# Substitutions in a minibinder against a glycosyl transferase family 28 protein

The target is a glycosyl transferase family 28 C-terminal domain-containing protein from Pseudomonadota.

Target sequence: MIFLTLGTQLPFDRLVQALDDVAKDLNETIYGQIGHGTYKPANFEADALLTPTEFSKRFEEARVIVGHAGIGTILSGIQAQKPLVLMARQAKHGEHRNDHQLATVSQVRKIDGVYIVEGADDLRSVLKSTELNPMQNAASKSRENLVTSLRNEIWEGRYSV

Starting binder sequence: HHLDDDDEELVERVLRRAIIALHYVERYSRSPIIILLELVMYFSEKLEDLGFEDLFEEVVGEAEAAEDPAENLRRFFRRHFRRFRRFRRIFRQ

This is the structural model for those sequences.
């Protein structure tokens, strides 16, 4: 099944509508946590908010997560080892005060398991794929290399604060 | 959870390092989002191994609530560091 989450209470009708359009052509179950936006999906079930237990259950059951490009959503994808399909909120659409999510997608699009979409057409292509890579929570070597570099430069060196 | 003196010193060191690392990411990194993700995963795992249950869920909530996730997460870890230091002073005497 496909799990849509908007993360926060902020509406993201553009994403909800894009997934609703795609849902017409899918035989896969879709469920959404969509906050309090004005667009109501016609082709999949959704709730405004979920309890933490319900959220974790939907997240773990999903084949793929569709969401906004928020850091918390990405962290959840890493922990649960899920494919993430992300759309950035944009200030020009009134979806956010700034374009920080565009900066986020520019950096995370190169991560295995992250798929960036801008509308219904690329969303459809990604969701129909049977070969989506999960995000990895085993970046132990890369994570340890980062910690080692910080230890050498900041914590043990002349640059520690 | 139950911590002995060695575990408490390790917790304090991990929290201090998280605060410093998040400050470094904010000020000096060219790829701050990727580094932020790796640091948060690392420190959340370390602290959960030391008995801080549900820390990851709190971290996710702080990151989702903020326009500046690195700043908000740094404040989150600083609050835990101050609370832990106050607890340690009271119960180590």
């Amino acid at each position: 099944m496909i799990f849509l989450t908007l993360g926060t209470q902020l509406p993201f009708d553009r994403l909800v509508q894009a997934l609703d359009d795609v849902a017409k052509d899918l035989n896969e179950t879709i469920y959404g946590q969509i906050g309090h936006g004005t667009y109501k999906p016609a082709n999949f079930e959704a709730d405004a908010l979920l309890t933490p237990t319900e959220f974790s259950k939907r997240f773990e059951e999903a084949r793929v997560i569709v969401g906004h490009a928020g850091i918390g959503t990405i962290l959840s994808g890493i922990q649960a080892q899920k494919p993430l399909v992300l759309m950035a909120r944009q200030a020009k659409h009134g979806e956010h005060r700034n374009d920080h999510q565009l900066a986020t997608v520019s950096q995370v699009r190169k991560i295995d398991g992250v798929y960036i979409v801008e509308g219904a057409d690329d969303l459809r292509s990604v969701l129909k794929s049977t070969e989506l890579n999960p995000m990895q929570n085993a970046a132990s070597k890369s994570r340890e290399n980062l910690v080692t570099s910080l230890r050498n430069e900041i914590w043990e060196g002349r640059y520690s604060v | 959870h139950h911590l002995d003196d060695d575990d408490e010193e390790l917790v304090e060191r991990v929290l201090r390092r998280a605060i410093i690392a998040l400050h470094y990411v904010e000020r000096y990194s060219r790829s701050p989002i990727i580094i932020l993700l790796e640091l948060v995963m690392y420190f959340s795992e370390k602290l959960e191994d030391l008995g801080f249950e549900d820390l990851f869920e709190e971290v996710v909530g702080e990151a989702e609530a903020a326009e500046d996730p690195a700043e908000n997460l740094r404040r989150f870890f600083r609050r835990h560091f101050r609370r832990f230091r106050r607890f340690r002073r009271i119960f180590r005497q």

All structures and substitution effects here are inferred from computer predictions, not measured.

## R16→D

What happens when aspartate replaces R16 in the binder's first helix?

Prediction: Predicted affinity falls sharply. R16 has no consistent target contact, yet the mutant cannot be placed reliably on the target. The contacts do not explain this loss.

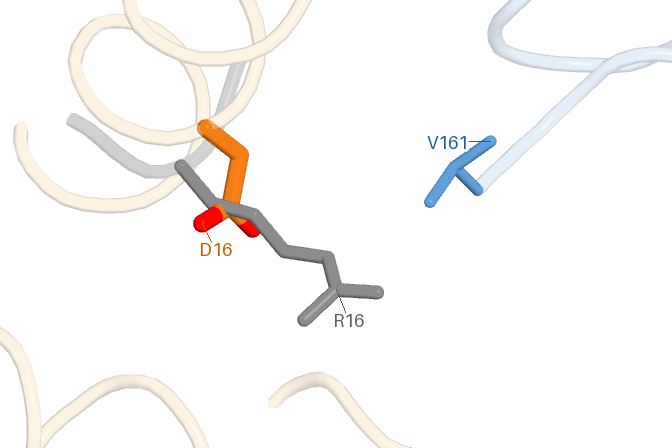
R16→D overlaid on the starting pose near target V161, with the old side chain gray, the new one orange and target residues blue. These views use one predicted model apiece and draw its polar contacts as dashes; the discussion ignores those that don't recur across predictions.

## P32→T

How does threonine fare in place of P32, early in binder helix 2?

Prediction: P32→T is predicted to be very damaging. Proline rests against target Q107, whereas the mutant has no dependable binding pose. The rigid proline ring may help shape the start of this helix.

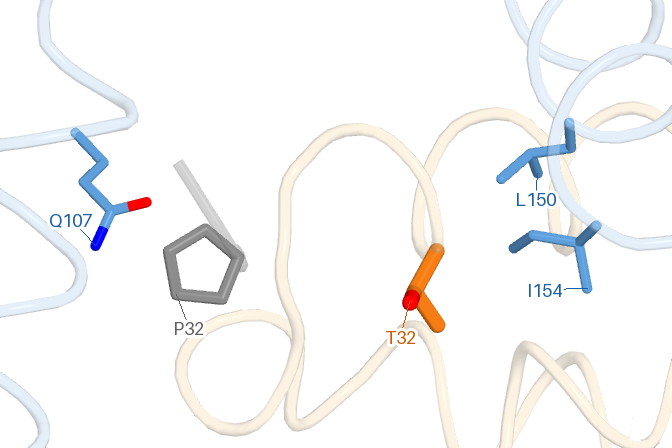
P32→T overlaid on the starting pose, with target Q107, L150 and I154.

## P32→N

What does asparagine do at the same binder position?

Prediction: Predicted affinity is again much lower. Without proline against target Q107, the binder's placement is uncertain. Two different polar replacements fare alike, suggesting that proline's shape matters.

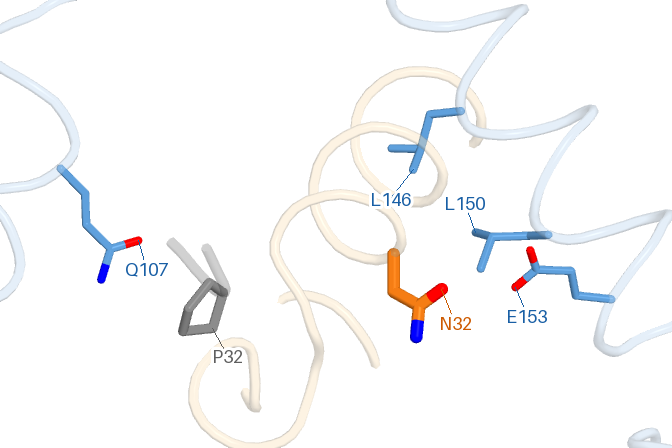
P32→N overlaid on the starting pose, with target Q107, L146, L150 and E153.

## P32→S and A63→Q

What follows when P32→S is paired with A63→Q in binder helix 3?

Prediction: Predicted affinity falls steeply. In the parent, the best design so far, P32 touches target Q107 and A63 touches target I71. The mutant yields no trustworthy pose. Losing proline may be enough, but the two effects cannot be separated.

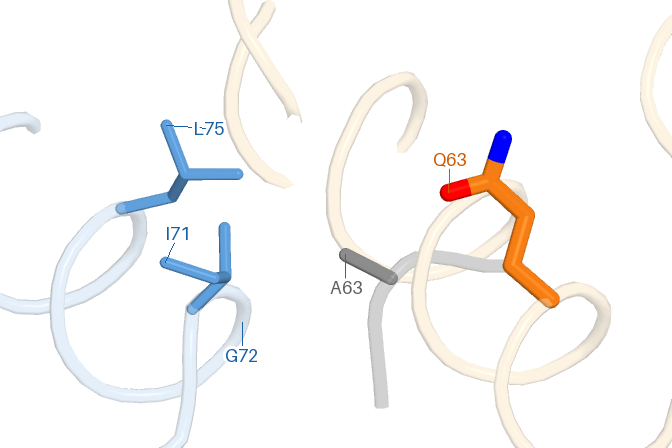
A63→Q overlaid on the parent's pose, with target I71, G72 and L75.

## L37→V

What is the effect of shortening L37 to valine in binder helix 2?

Prediction: The substitution is predicted to be tolerated, with about the same affinity, and the parent stays. Leucine contacts target I71, I74, L75 and I78. Valine reaches only I71 and I74, which apparently covers this hydrophobic patch well enough.

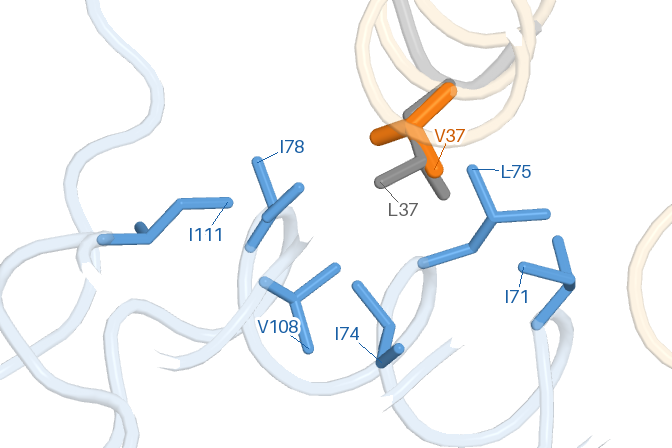
L37→V with target I71, I74, L75, I78, V108 and I111.

## R16→V and S31→E

How does the binder respond to R16→V together with S31→E, in the loop before helix 2?

Prediction: Predicted affinity rises, and this mutant becomes the parent. Neither residue at position 16 holds a steady contact. S31 only grazes target Q107, while E31 forms a salt bridge with target K110. Elsewhere, binder E38 gains contact with target L146, and binder E67 a hydrogen bond to target N98. The salt bridge is a plausible cause, though neither substitution is tested alone here.

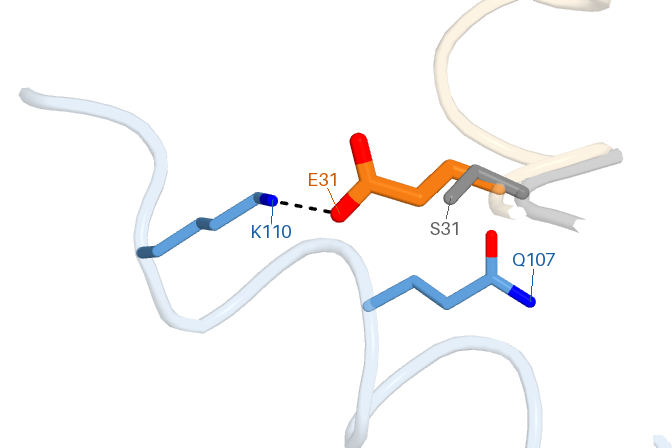
S31→E with target Q107 and K110.

## R17→E

What does reversing the charge of R17 in binder helix 1 do?

Prediction: R17→E is predicted to be advantageous and is carried forward. Arginine lies against target W155 but brings its positive charge close to target R151. Glutamate forms a salt bridge with R151 instead. Turning repulsion into attraction likely outweighs the loss of binder E67's hydrogen bond to target N98.

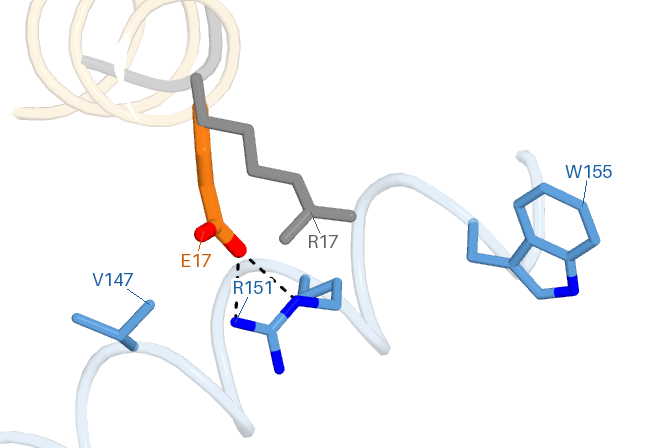
R17→E with target V147, R151 and W155.

## E67→R

What does reversing the charge of E67, in the loop after binder helix 3, do?

Prediction: Predicted affinity is far lower than the parent's. Glutamate lies alongside target R97 and forms a salt bridge with it. Arginine removes that pairing and puts like charges together, probably repelling the loop.

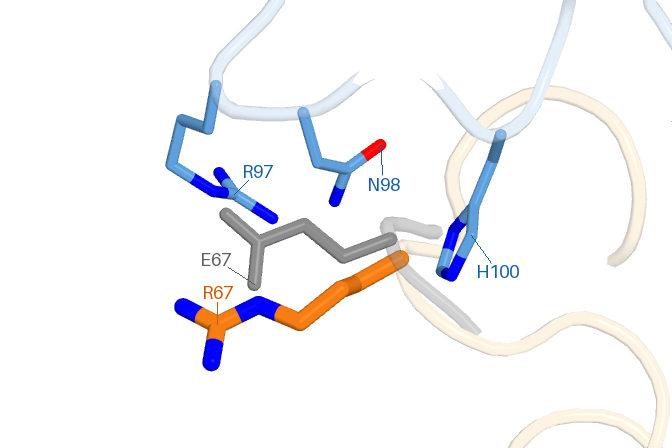
E67→R with target R97, N98 and H100.

## L39→F

How does phenylalanine compare with L39 in binder helix 2?

Prediction: A large fall in predicted affinity follows. Leucine contacts target L150, and phenylalanine adds V147. Other contacts appear elsewhere, while binder M41 loses target R143. The bulkier ring may shift the helix, but the contacts alone do not explain so large a loss.

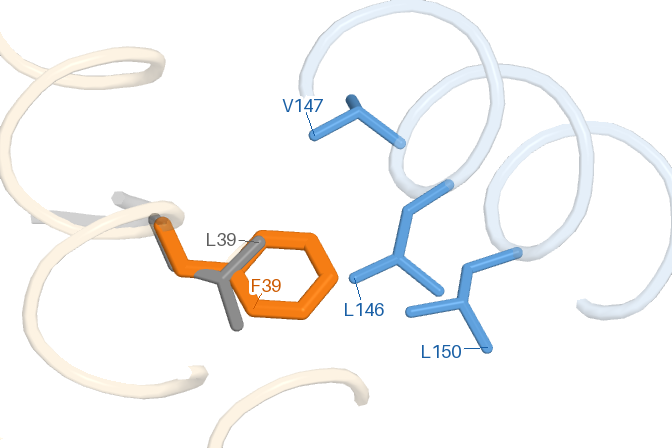
L39→F with target L146, V147 and L150.

## F43→Y

What happens when F43 in binder helix 2 becomes tyrosine?

Prediction: This is predicted to be highly damaging. F43 only brushes target V147 in the parent, yet the mutant has no reliable pose. The added hydroxyl might disturb the binder's own packing, although the interface contacts give no answer.

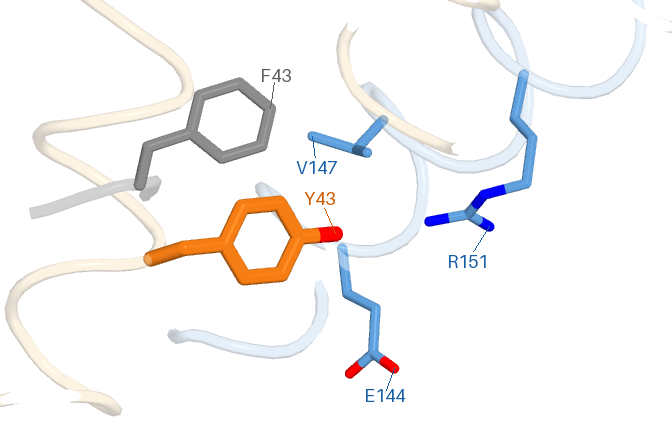
F43→Y overlaid on the parent's pose, with target E144, V147 and R151.

## E17→R and Y42→V

What results from combining E17→R with Y42→V in binder helix 2?

Prediction: Predicted affinity falls markedly. Position 17 loses its salt bridge to target R151. Tyrosine at 42 spans target R143, E144 and V147, whereas valine reaches only V147. The earlier R17→E result suggests that the charge reversal contributes, and the smaller side chain at 42 may add to the cost.

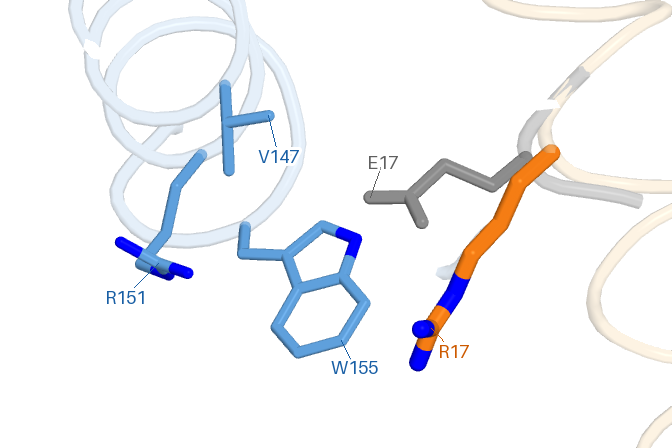
E17→R with target V147, R151 and W155.

## E57→K

How does lysine fare in place of E57 in binder helix 3?

Prediction: Predicted affinity is lower. Glutamate scarcely reaches target P52, and lysine makes only glancing contact with target S56. Such marginal contacts leave the decline unexplained.

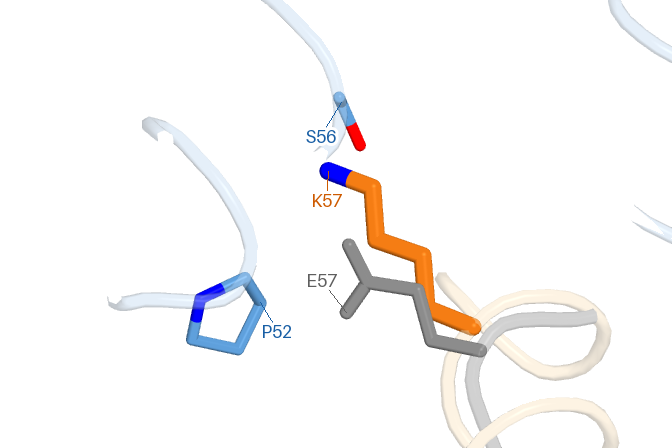
E57→K with target P52 and S56.

## E31→S and M41→D

What follows when E31→S accompanies M41→D in binder helix 2?

Prediction: The pair is predicted to be severely damaging, and the pose becomes uncertain. In the parent, E31 pairs with target K110, and M41 lies across target L75, I78, Q79 and R143. Serine cannot form the salt bridge, and aspartate probably suits the largely hydrophobic patch poorly. Their separate shares are unknown.

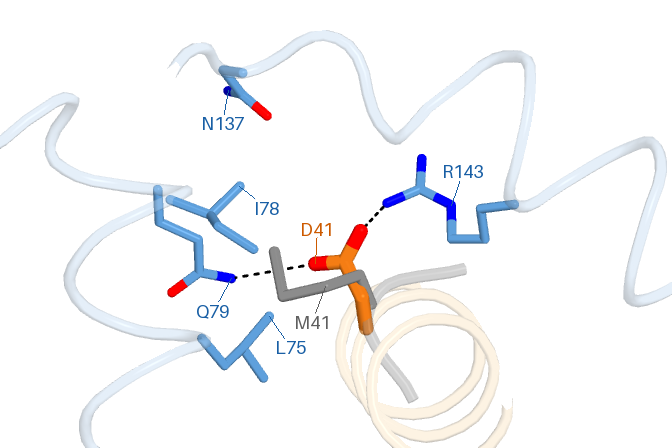
M41→D with target L75, I78, Q79, N137 and R143.

## V60→Y

What is the effect of enlarging V60 to tyrosine in binder helix 3?

Prediction: Predicted affinity is much lower. Valine sits against target G72, while tyrosine meets L75 instead. Binder F56 loses its own contact with L75, and binder E64 loses hydrogen bonds to target H68 and the G72 backbone. Glycine allows a close approach that the large ring probably obstructs.

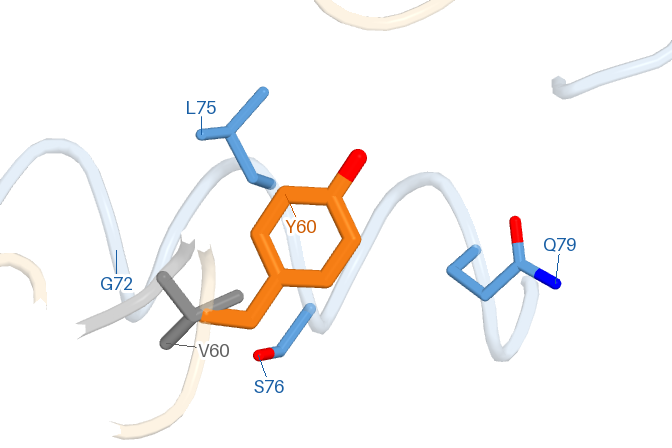
V60→Y with target G72, L75, S76 and Q79.

## E38→Y

How does tyrosine compare with E38 in binder helix 2?

Prediction: Predicted affinity falls. Glutamate forms a salt bridge with target R143 and touches L146. Tyrosine touches both but is uncharged, suggesting that packing does not make up for the lost attraction.

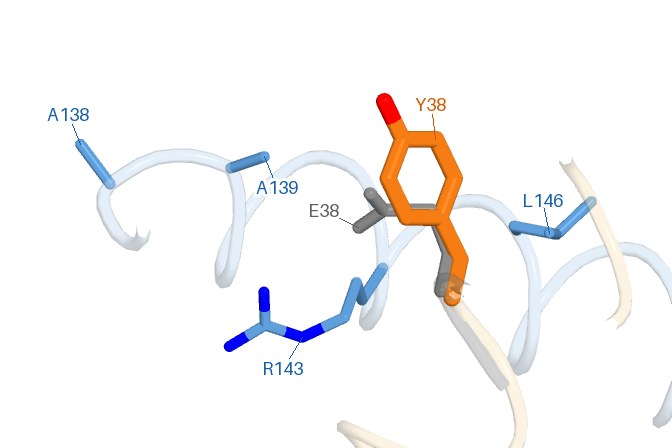
E38→Y with target A138, A139, R143 and L146.

## V16→R

What happens when V16 in binder helix 1 returns to arginine?

Prediction: Predicted affinity is higher, and the substitution is kept. Valine has no consistent partner, while arginine now lies against target Y159 and hydrogen-bonds to its backbone. Binder I20 also gains Y159, and binder A21 and Y24 gain target W155, although some packing with target L146, L150 and I154 is lost. R16 lacks the Y159 contact in the starting binder, so its reach may depend on the neighboring E17.

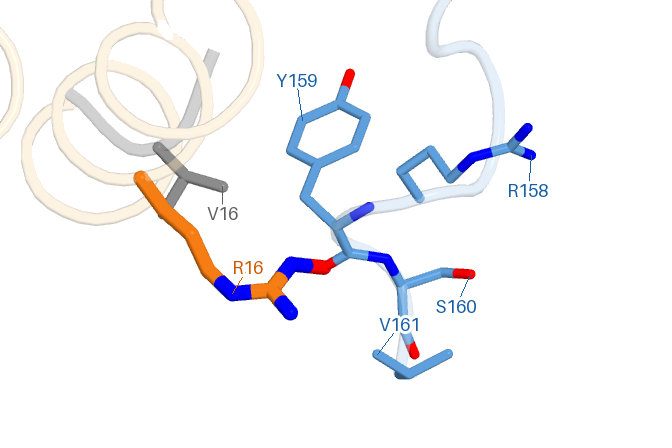
V16→R with target R158, Y159, S160 and V161.

## E64→Q

What does glutamine do in place of E64 in binder helix 3?

Prediction: E64→Q is predicted to be strongly damaging. Glutamate hydrogen-bonds to target H68 and T73 and to the backbone of G72 and T73. Glutamine merely touches target G7 and G72, and binder E17 and I20 lose contacts too. Backbone NH groups at the start of a helix tend to favor a negative charge, which may explain why a similarly sized amide falls short.

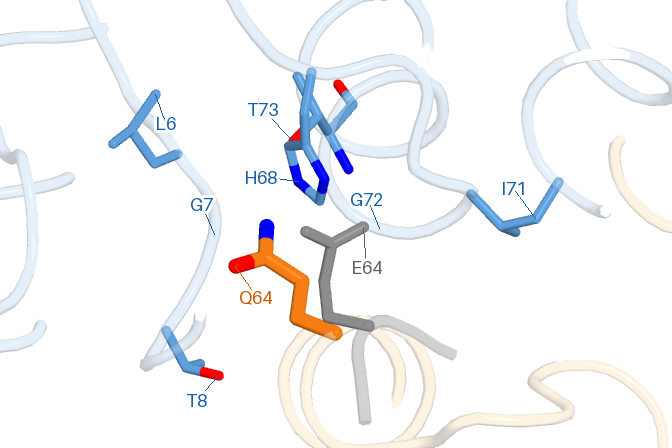
E64→Q with target G7, H68, G72, T73 and their neighbors.

## R17→E and S31→E in the resulting binder

The best design is the V16→R mutant. It differs from the start only by R17→E and S31→E, and its predicted affinity is far higher.

Final binder sequence: HHLDDDDEELVERVLREAIIALHYVERYSREPIIILLELVMYFSEKLEDLGFEDLFEEVVGEAEAAEDPAENLRRFFRRHFRRFRRFRRIFRQ

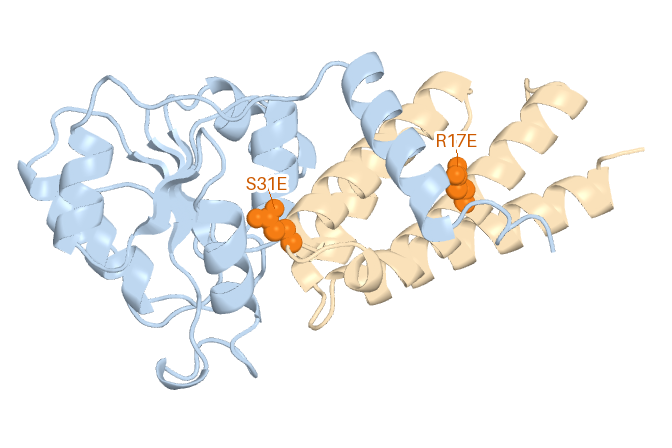
The whole final complex, with the target pale blue, the binder pale orange and the side chains of R17→E and S31→E as orange spheres.

The predictions favor a hydrophobic center. Binder I33, L36, L37, V40 and M41 cover the target helix bearing I71, I74, L75 and I78, joined by F56, V60 and A63. Binder L39 and Y42 meet target V147, while I20, A21 and Y24 gather around target W155. Valine is tolerated at 37, but positions 39 and 60 favor their aliphatic side chains over the aromatic ones tried.

Around this center, the predictions favor binder glutamates: E17 facing target R151, E31 facing K110, E38 facing R143, and E64 bonding to H68, G72 and T73. They also favor keeping binder R16, P32, F43, E57 and E67. They argue against positive charge at binder positions 17, 57 and 67, aspartate at 16 and probably 41, and removing the negative charge at 38 or 64.